Side-chain edits in a minibinder for an ABC transporter domain

The target is an ABC transporter domain-containing protein.

Target sequence: MINSLTVLENITLPMRFENINSRKAEERAKFLIKQVGLEGKENNKISEISGGQMQRVAIARALANNPKIILADEPTGNLDSKSGMQIMEILKDLNKQGITLIIVTHDLNIANTAGRIIKIRDGEIVES

Starting binder: QLIPIAFIPANGSAAEEYMRRLAKSKSFRQIEKVVAEIAKENEILFSPIYGLDGDEEEEEEEEQ

The two are predicted to dock like this:
């Protein structure tokens, strides 16, 4: 995240690095902002939003160039349980849209929604 | 160090092989590398999402 940029600007960066037209990048970013529930926050600076809202920005930014795989590192680790549940709902909806999720997390409630959990110790599966 | 990974495939394709390859990882950075390799092999794009602390790394040394 770049603190001097707005929510909208942070989300458009990956597309601008791919030489996407500025108007198309802005339209895509506004769509993603709505999809992650941040309507009305487009022009806020990153310093002006909550941790849960910042995580929604990170998700929207990750979606900018239409990935098929999302790898999430403790996506709710710094959030309260309510905000964390909302983040997981967003990720689950993305999975239903055809995105594969790989989530590194110590939260067993997240693990139960995944359907498959592996535990790795020193390069070996400990529990399958 | 124990690394728990939730794997939620979009469809039921080669999930078992991906899980085997991920299991050889000893850190999040190695997991990210494996995911990048899988994406490249399948000609698809992957994107990471770091936790709120994940963007605090200093810029890497520039190429000479």
């Amino acid at each position: 995240m770049i603190n001097s940029l707005t929510v909208l600007e942070n989300i458009t960066l990956p597309m601008r690095f791919e030489n996407i037209n500025s108007r198309k990048a802005e339209e895509r970013a506004k769509f993603l902002i709505k999809q992650v529930g941040l309507e009305g926050k487009e022009n806020n600076k990153i310093s002006e939003i909550s941790g849960g809202q910042m995580q929604r920005v990170a998700i929207a930014r990750a979606l900018a160039n239409n990935p098929k795989i999302i790898l999430a590192d403790e996506p709710t680790g710094n959030l309260d349980s309510k905000s964390g549940m909302q983040i997981m709902e967003i990720l689950k909806d993305l999975n239903k849209q055809g995105i594969t999720l790989i989530i590194v997390t110590h939260d067993l409630n997240i693990a139960n929604t995944a359907g498959r959990i592996i535990k790795i110790r020193d390069g070996e599966i400990v529990e399958s | 160090q124990l690394i728990p990974i939730a794997f939620i495939p979009a469809n039921g394709s080669a999930a078992e092989e991906y899980m085997r390859r991920l299991a050889k990882s000893k850190s999040f950075r190695q997991i990210e590398k494996v995911v990048a390799e899988i994406a490249k092999e399948n000609e698809i794009l992957f994107s990471p999402i770091y936790g709120l602390d994940g963007d605090e790394e200093e810029e890497e040394e520039e190429e000479q």

All structures, and all gains, losses and neutral effects, are computational estimates rather than measurements.

Introduced together into this binder, I to W at position 8 and A to D at position 14 are a large predicted improvement. On the binder's first strand, I8 contacts target N95, L101 and A114. W8 also reaches target M88, K92, I103 and T113, hydrogen-bonding to the T113 backbone. Loop position 14 makes no steady contact either way, so the larger ring is the likelier cause. Both edits carry forward into the reference, the best design so far.

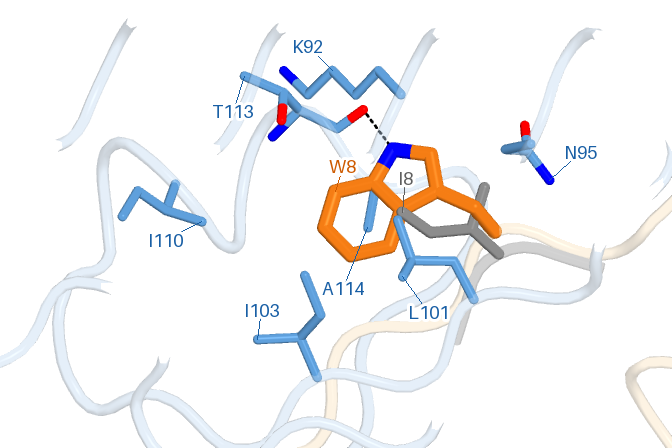
I to W at binder position 8 near target K92, I103 and T113, with the old side chain gray, the new one orange and target residues blue. Only one of the repeated predictions is pictured each time, with dashes for its possible hydrogen bonds; the text follows the consensus of the predictions, so the two can differ.

Relative to the reference, W to Q at position 8 is predicted to disfavor complex formation. Glutamine keeps the backbone hydrogen bonds to target N95 and L101 but loses M88, K92, I103 and T113. Strand pairing alone apparently cannot replace a broad ring.

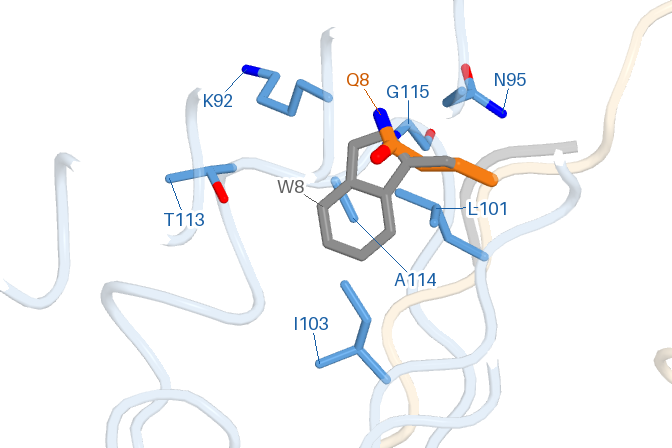
W to Q at binder position 8, near target N95, L101 and A114.

The computed binding call for L to W at position 45 is no change. This second-strand residue still pairs with the backbone of target K68 and I69 and touches P67, while losing N65. The extra bulk finds no new partner, and leucine stays.

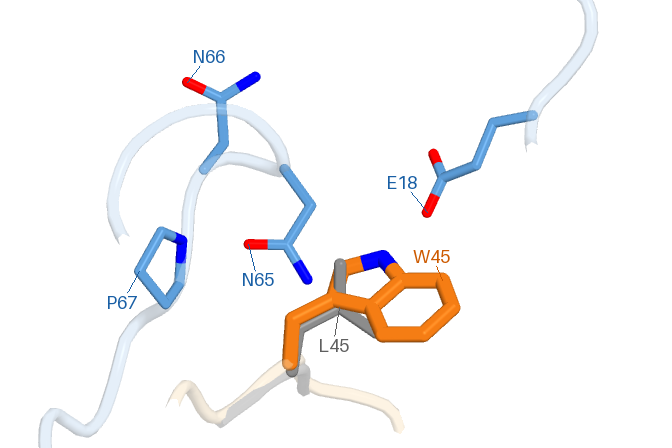
L to W at binder position 45, near target N65 and P67.

With W to I at position 8 and S to T at position 47, the variant is a weaker predicted binder. On the second strand, T47 reproduces serine's contacts, including a hydrogen bond to the backbone of target A62. I8 gives up target M88, K92, I103 and T113, which probably explains the drop.

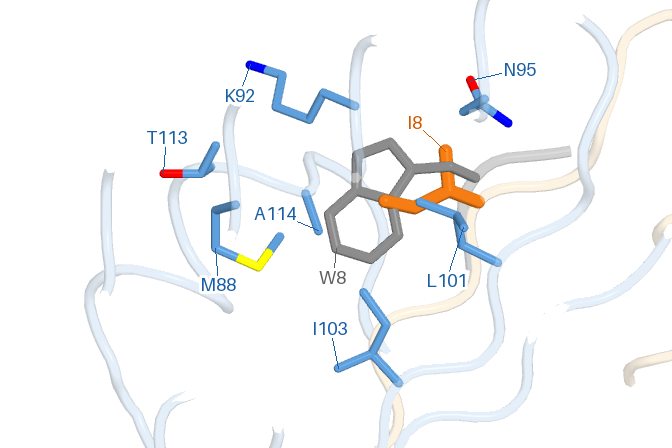
W to I at binder position 8, near target M88, K92 and I103.

The variant with K to Y at position 26 and I to M at position 49 is expected to bind worse. Loop residue Y26 adds a hydrogen bond to the backbone of target D122. On the second strand, M49 trades target I70 for A58 and P75, while binder Y50 loses its hydrogen bond to target Q55. Flexible methionine may fit less well than branched isoleucine, but neither edit is tested alone.

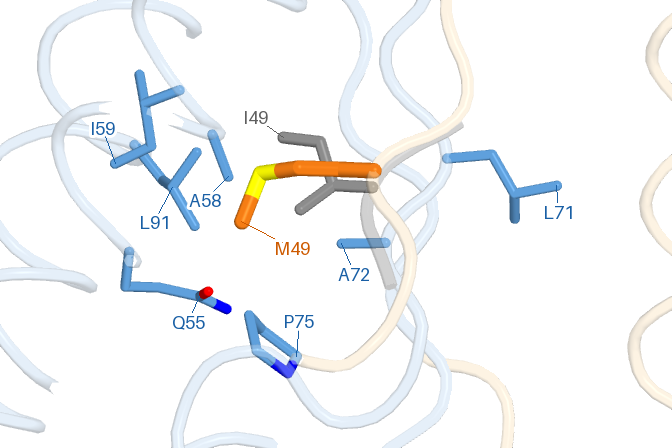
I to M at binder position 49, near target A58, I59 and P75.

Following L to K at position 22 and F to E at position 28, the binder is predicted to bind far more weakly, and no reliable complex emerges. In the reference, L22 on the first helix only grazes target I118 and I120, while F28 on the second lies against L71, A72, D73 and V104. Charges probably suit these largely nonpolar surfaces poorly, and E28 could also repel target D73.

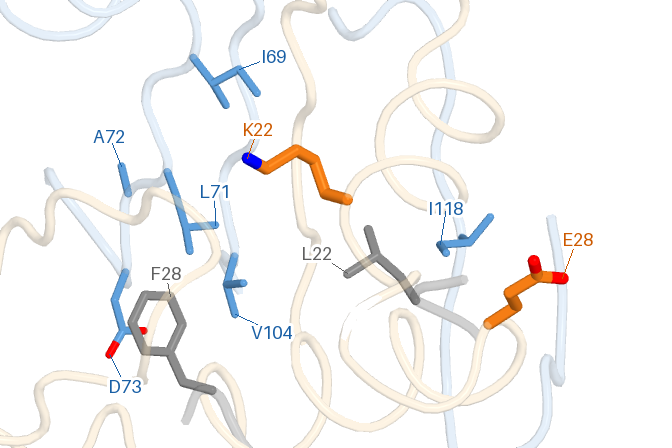
F to E at binder position 28 and L to K at 22, laid onto the reference pose near target L71, D73 and I118.

Introduced alone, F to P at position 28 is a large predicted setback. Proline makes no steady contact, the binder shifts, and its I31 and E32 lose target L71. Both the missing ring and proline's constraint on the helix backbone may contribute.

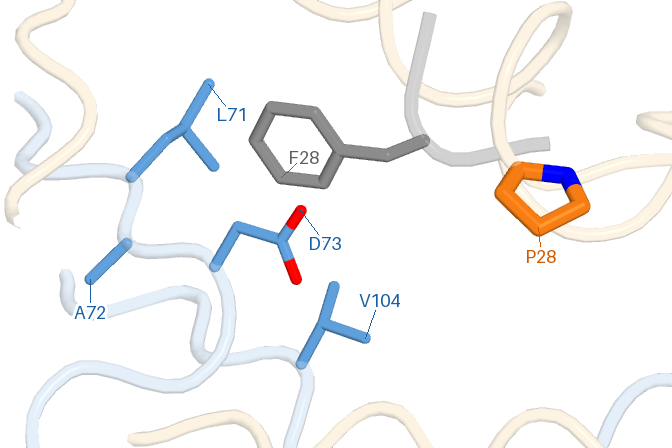
F to P at binder position 28, near target L71, D73 and V104.

Relative to the reference, P to F at position 4 with L to F at position 52 seems, in the model, to leave complex formation unaffected. On the first strand, F4 extends beyond target T105 and H106 to D107, L108, A111, I117 and K119. Loop residue F52 leaves target G51, M54 and Q55 for N78. A gain may cancel a loss, and neither edit is kept.

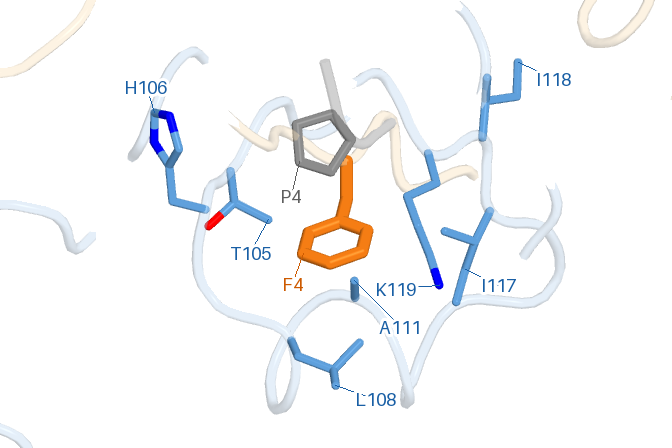
P to F at binder position 4, near target L108, A111 and I117.

The predicted call for W to Y at position 8 with L to E at position 52 is no change. Tyrosine covers the same target residues as tryptophan and adds hydrogen bonding to T113 and A114, suggesting that another large aromatic can serve. E52 loses leucine's contacts and only brushes target N78. The reference stands.

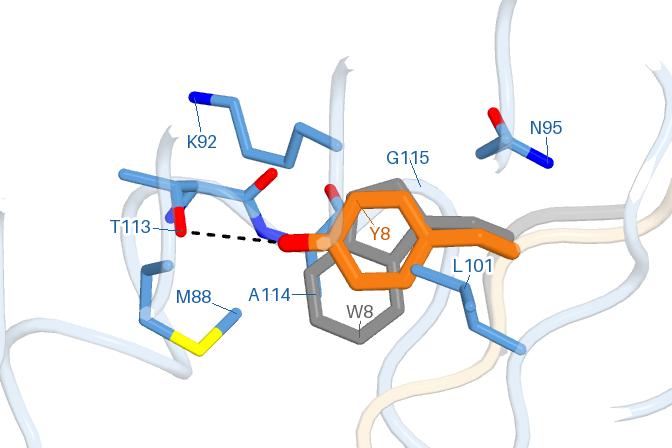
W to Y at binder position 8, near target M88, T113 and A114.

As a variant of the reference, Y to F at position 18 is predicted to be equally effective. Either ring on the first helix rests against target I69 and I102, so the hydroxyl appears dispensable. Tyrosine stays.

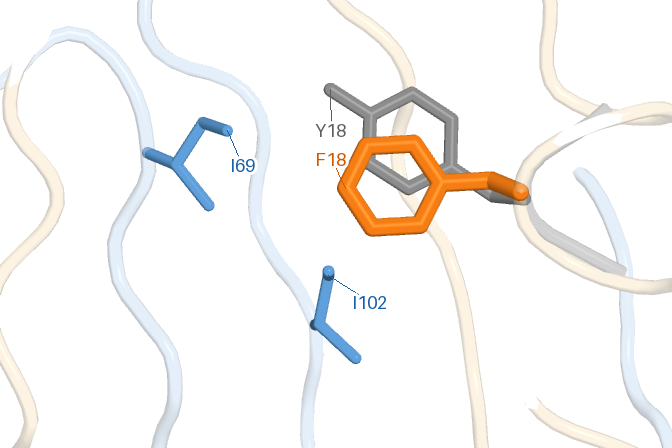
Y to F at binder position 18, near target I69 and I102.

The variant with F to S at position 28 and E to M at position 57 is expected to bind far worse, and its placement on the target is uncertain. Serine is too small to replace the ring over target L71 and V104, which fits the earlier losses here. However, binder loop residue E57 hydrogen-bonds to the backbone of target M1, and replacing it may also matter.

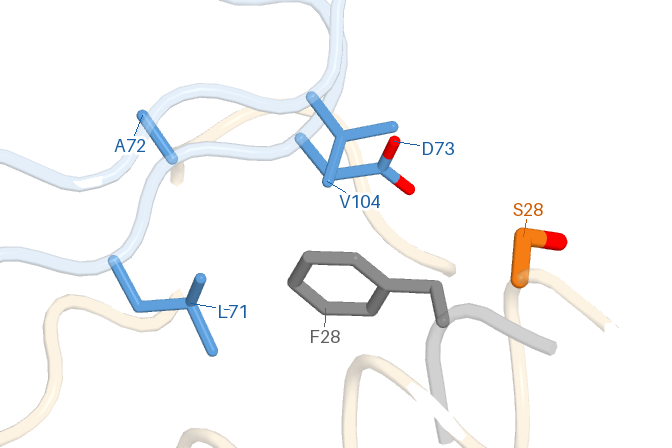
F to S at binder position 28, laid onto the reference pose near target L71 and V104.

Following F to K at position 28 and L to M at position 52, predicted binding is weaker. K28 forms a salt bridge with target D73 but loses L71, A72 and V104, while M52 keeps target M54 and Q55 and loses G51. The charge pair may soften the loss of the ring without repaying it.

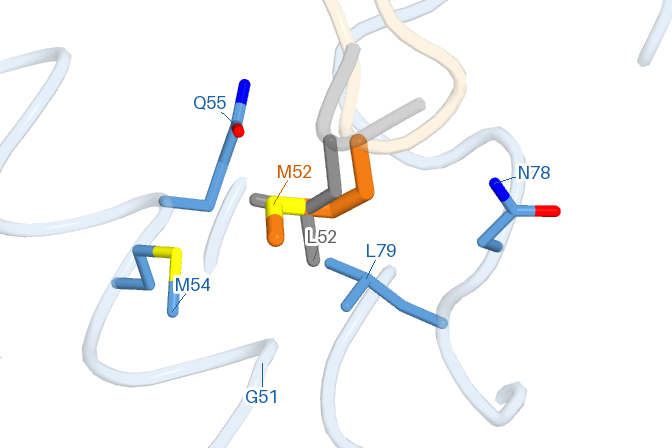
L to M at binder position 52, near target M54 and Q55.

Introduced into the first strand, F to L at position 7 is a predicted improvement and joins the reference. Like phenylalanine, leucine contacts target I102 and R116 and pairs with the backbone of G115 and R116. Binder Y18 newly reaches target T100, perhaps helped by the smaller side chain, but the contacts do not clearly explain the gain.

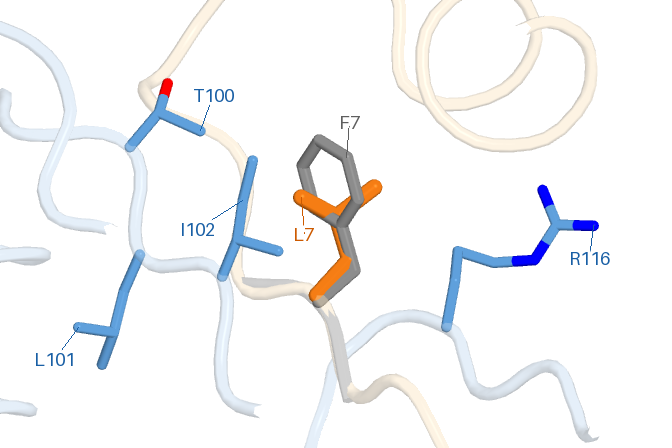
F to L at binder position 7, near target I102 and R116.

Relative to the new reference, Q to L at position 1 is predicted to disfavor complex formation. Both terminal residues only skim target I120, R121 and D122, so the contacts leave this unexplained.

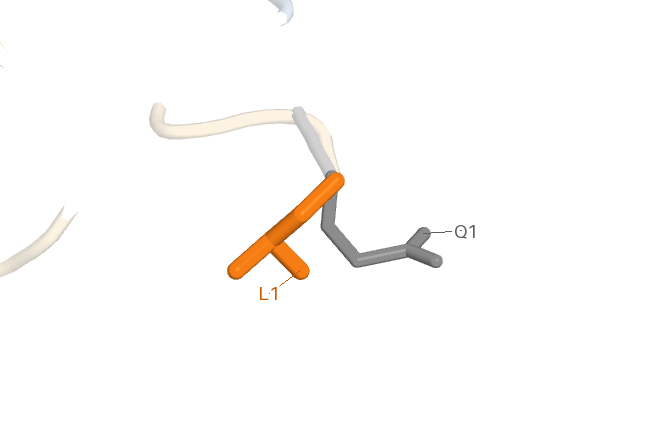
Q to L at binder position 1, with no target residue close enough to draw.

The computed call for P to Y at position 4 with P to V at position 48 is a gain, and both carry forward. Y4 keeps its backbone bond to target T105 and, like F4 earlier, reaches D107, L108, A111, I117 and K119. Binder Q1 gains hydrogen bonds to target D122. Position 48 hardly meets the target either way, but removing prolines may help both strands, so credit cannot be divided.

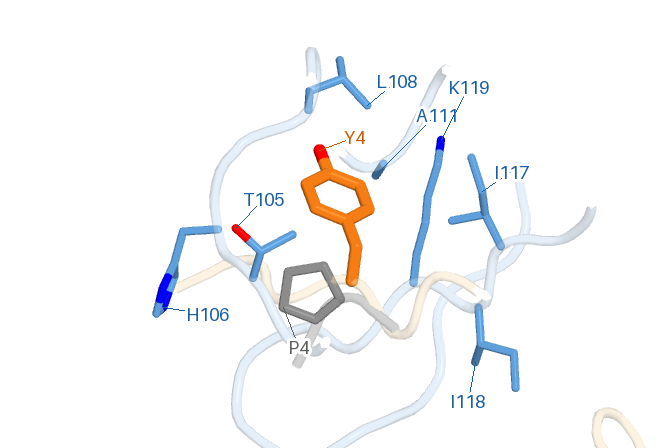
P to Y at binder position 4, near target L108, I117 and K119.

As a variant of this reference, S to E at position 47 is an equally good predicted binder. Glutamate loses the hydrogen bond to the backbone of target A62 but still pairs with I69 and L71, so that bond seems expendable. Serine stays.

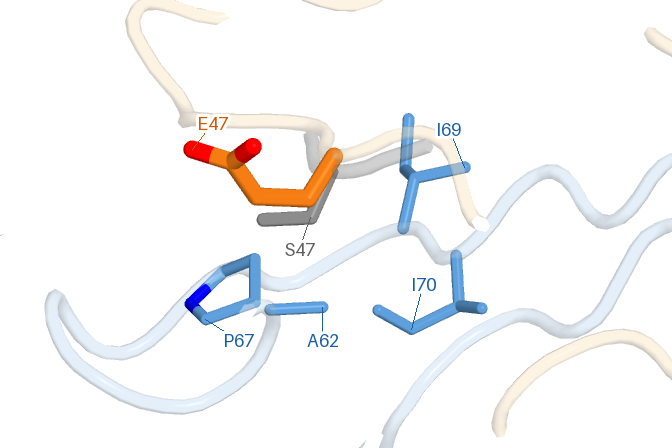
S to E at binder position 47, near target A62 and P67.

The variant with L to I at position 7 is expected to bind about equally. Isoleucine stops packing against target R116 but retains I102 and the backbone pairing, which appears sufficient. Leucine stays.

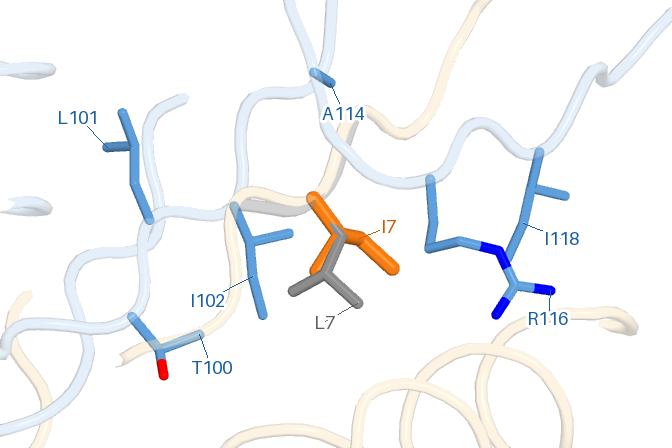
L to I at binder position 7, near target I102 and R116.

Following L to I at position 45, modelled binding is as strong as before, and the edit is not kept. Isoleucine adds target P67 and preserves pairing with K68 and I69, again suggesting that the backbone matters most here.

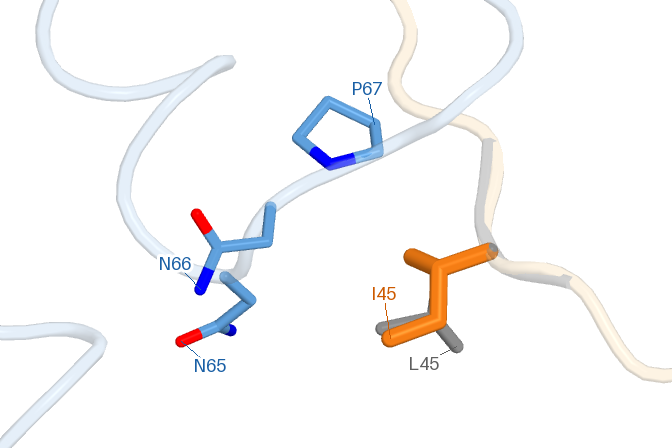
L to I at binder position 45, near target N65 and P67.

Introduced together, I to D at position 5 and A to L at position 10 are a large predicted setback. D5 loses isoleucine's packing on target I118 and I120 and its backbone bond to I118. Loop residue L10 loses alanine's contacts with target G98 and T100. A charge on a nonpolar surface, extra bulk in the loop, or both may dislodge the first strand.

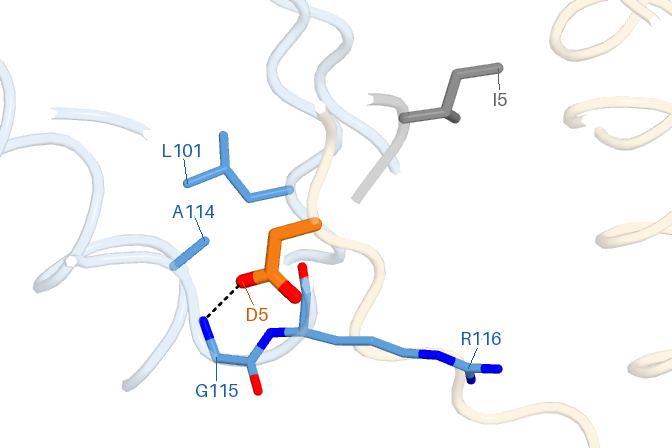
I to D at binder position 5, with the old binder laid onto the new pose near target A114, G115 and R116.

The best design overall carries Y4, L7, W8, D14 and V48. It is predicted to bind far better than the start, with a confidently modelled interface.

Final binder: QLIYIALWPANGSDAEEYMRRLAKSKSFRQIEKVVAEIAKENEILFSVIYGLDGDEEEEEEEEQ

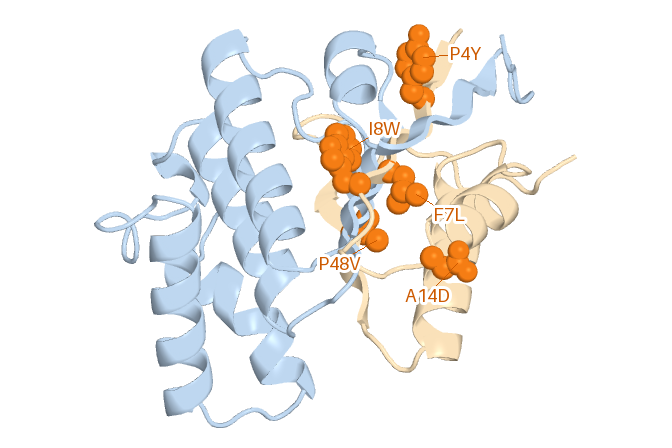
The final complex, with the target pale blue, the binder pale orange and side chains that differ from the start as orange spheres.

The predictions favor a binder whose two strands pair with the target's backbone and bring nonpolar side chains against it. Binder position 8 does best with a large aromatic reaching target M88, K92 and I103, and position 28 with phenylalanine over target L71 and V104. Position 7 prefers leucine or isoleucine beside target I102. On evidence from paired edits only, the predictions also favor tyrosine at 4 together with valine at 48, isoleucine at 5 and 49, and alanine at 10.

Binder positions 18, 45, 47 and 52 appear more tolerant. The predictions argue against smaller side chains at 8, leucine at 1, proline or polar residues at 28, and probably a charge at 5.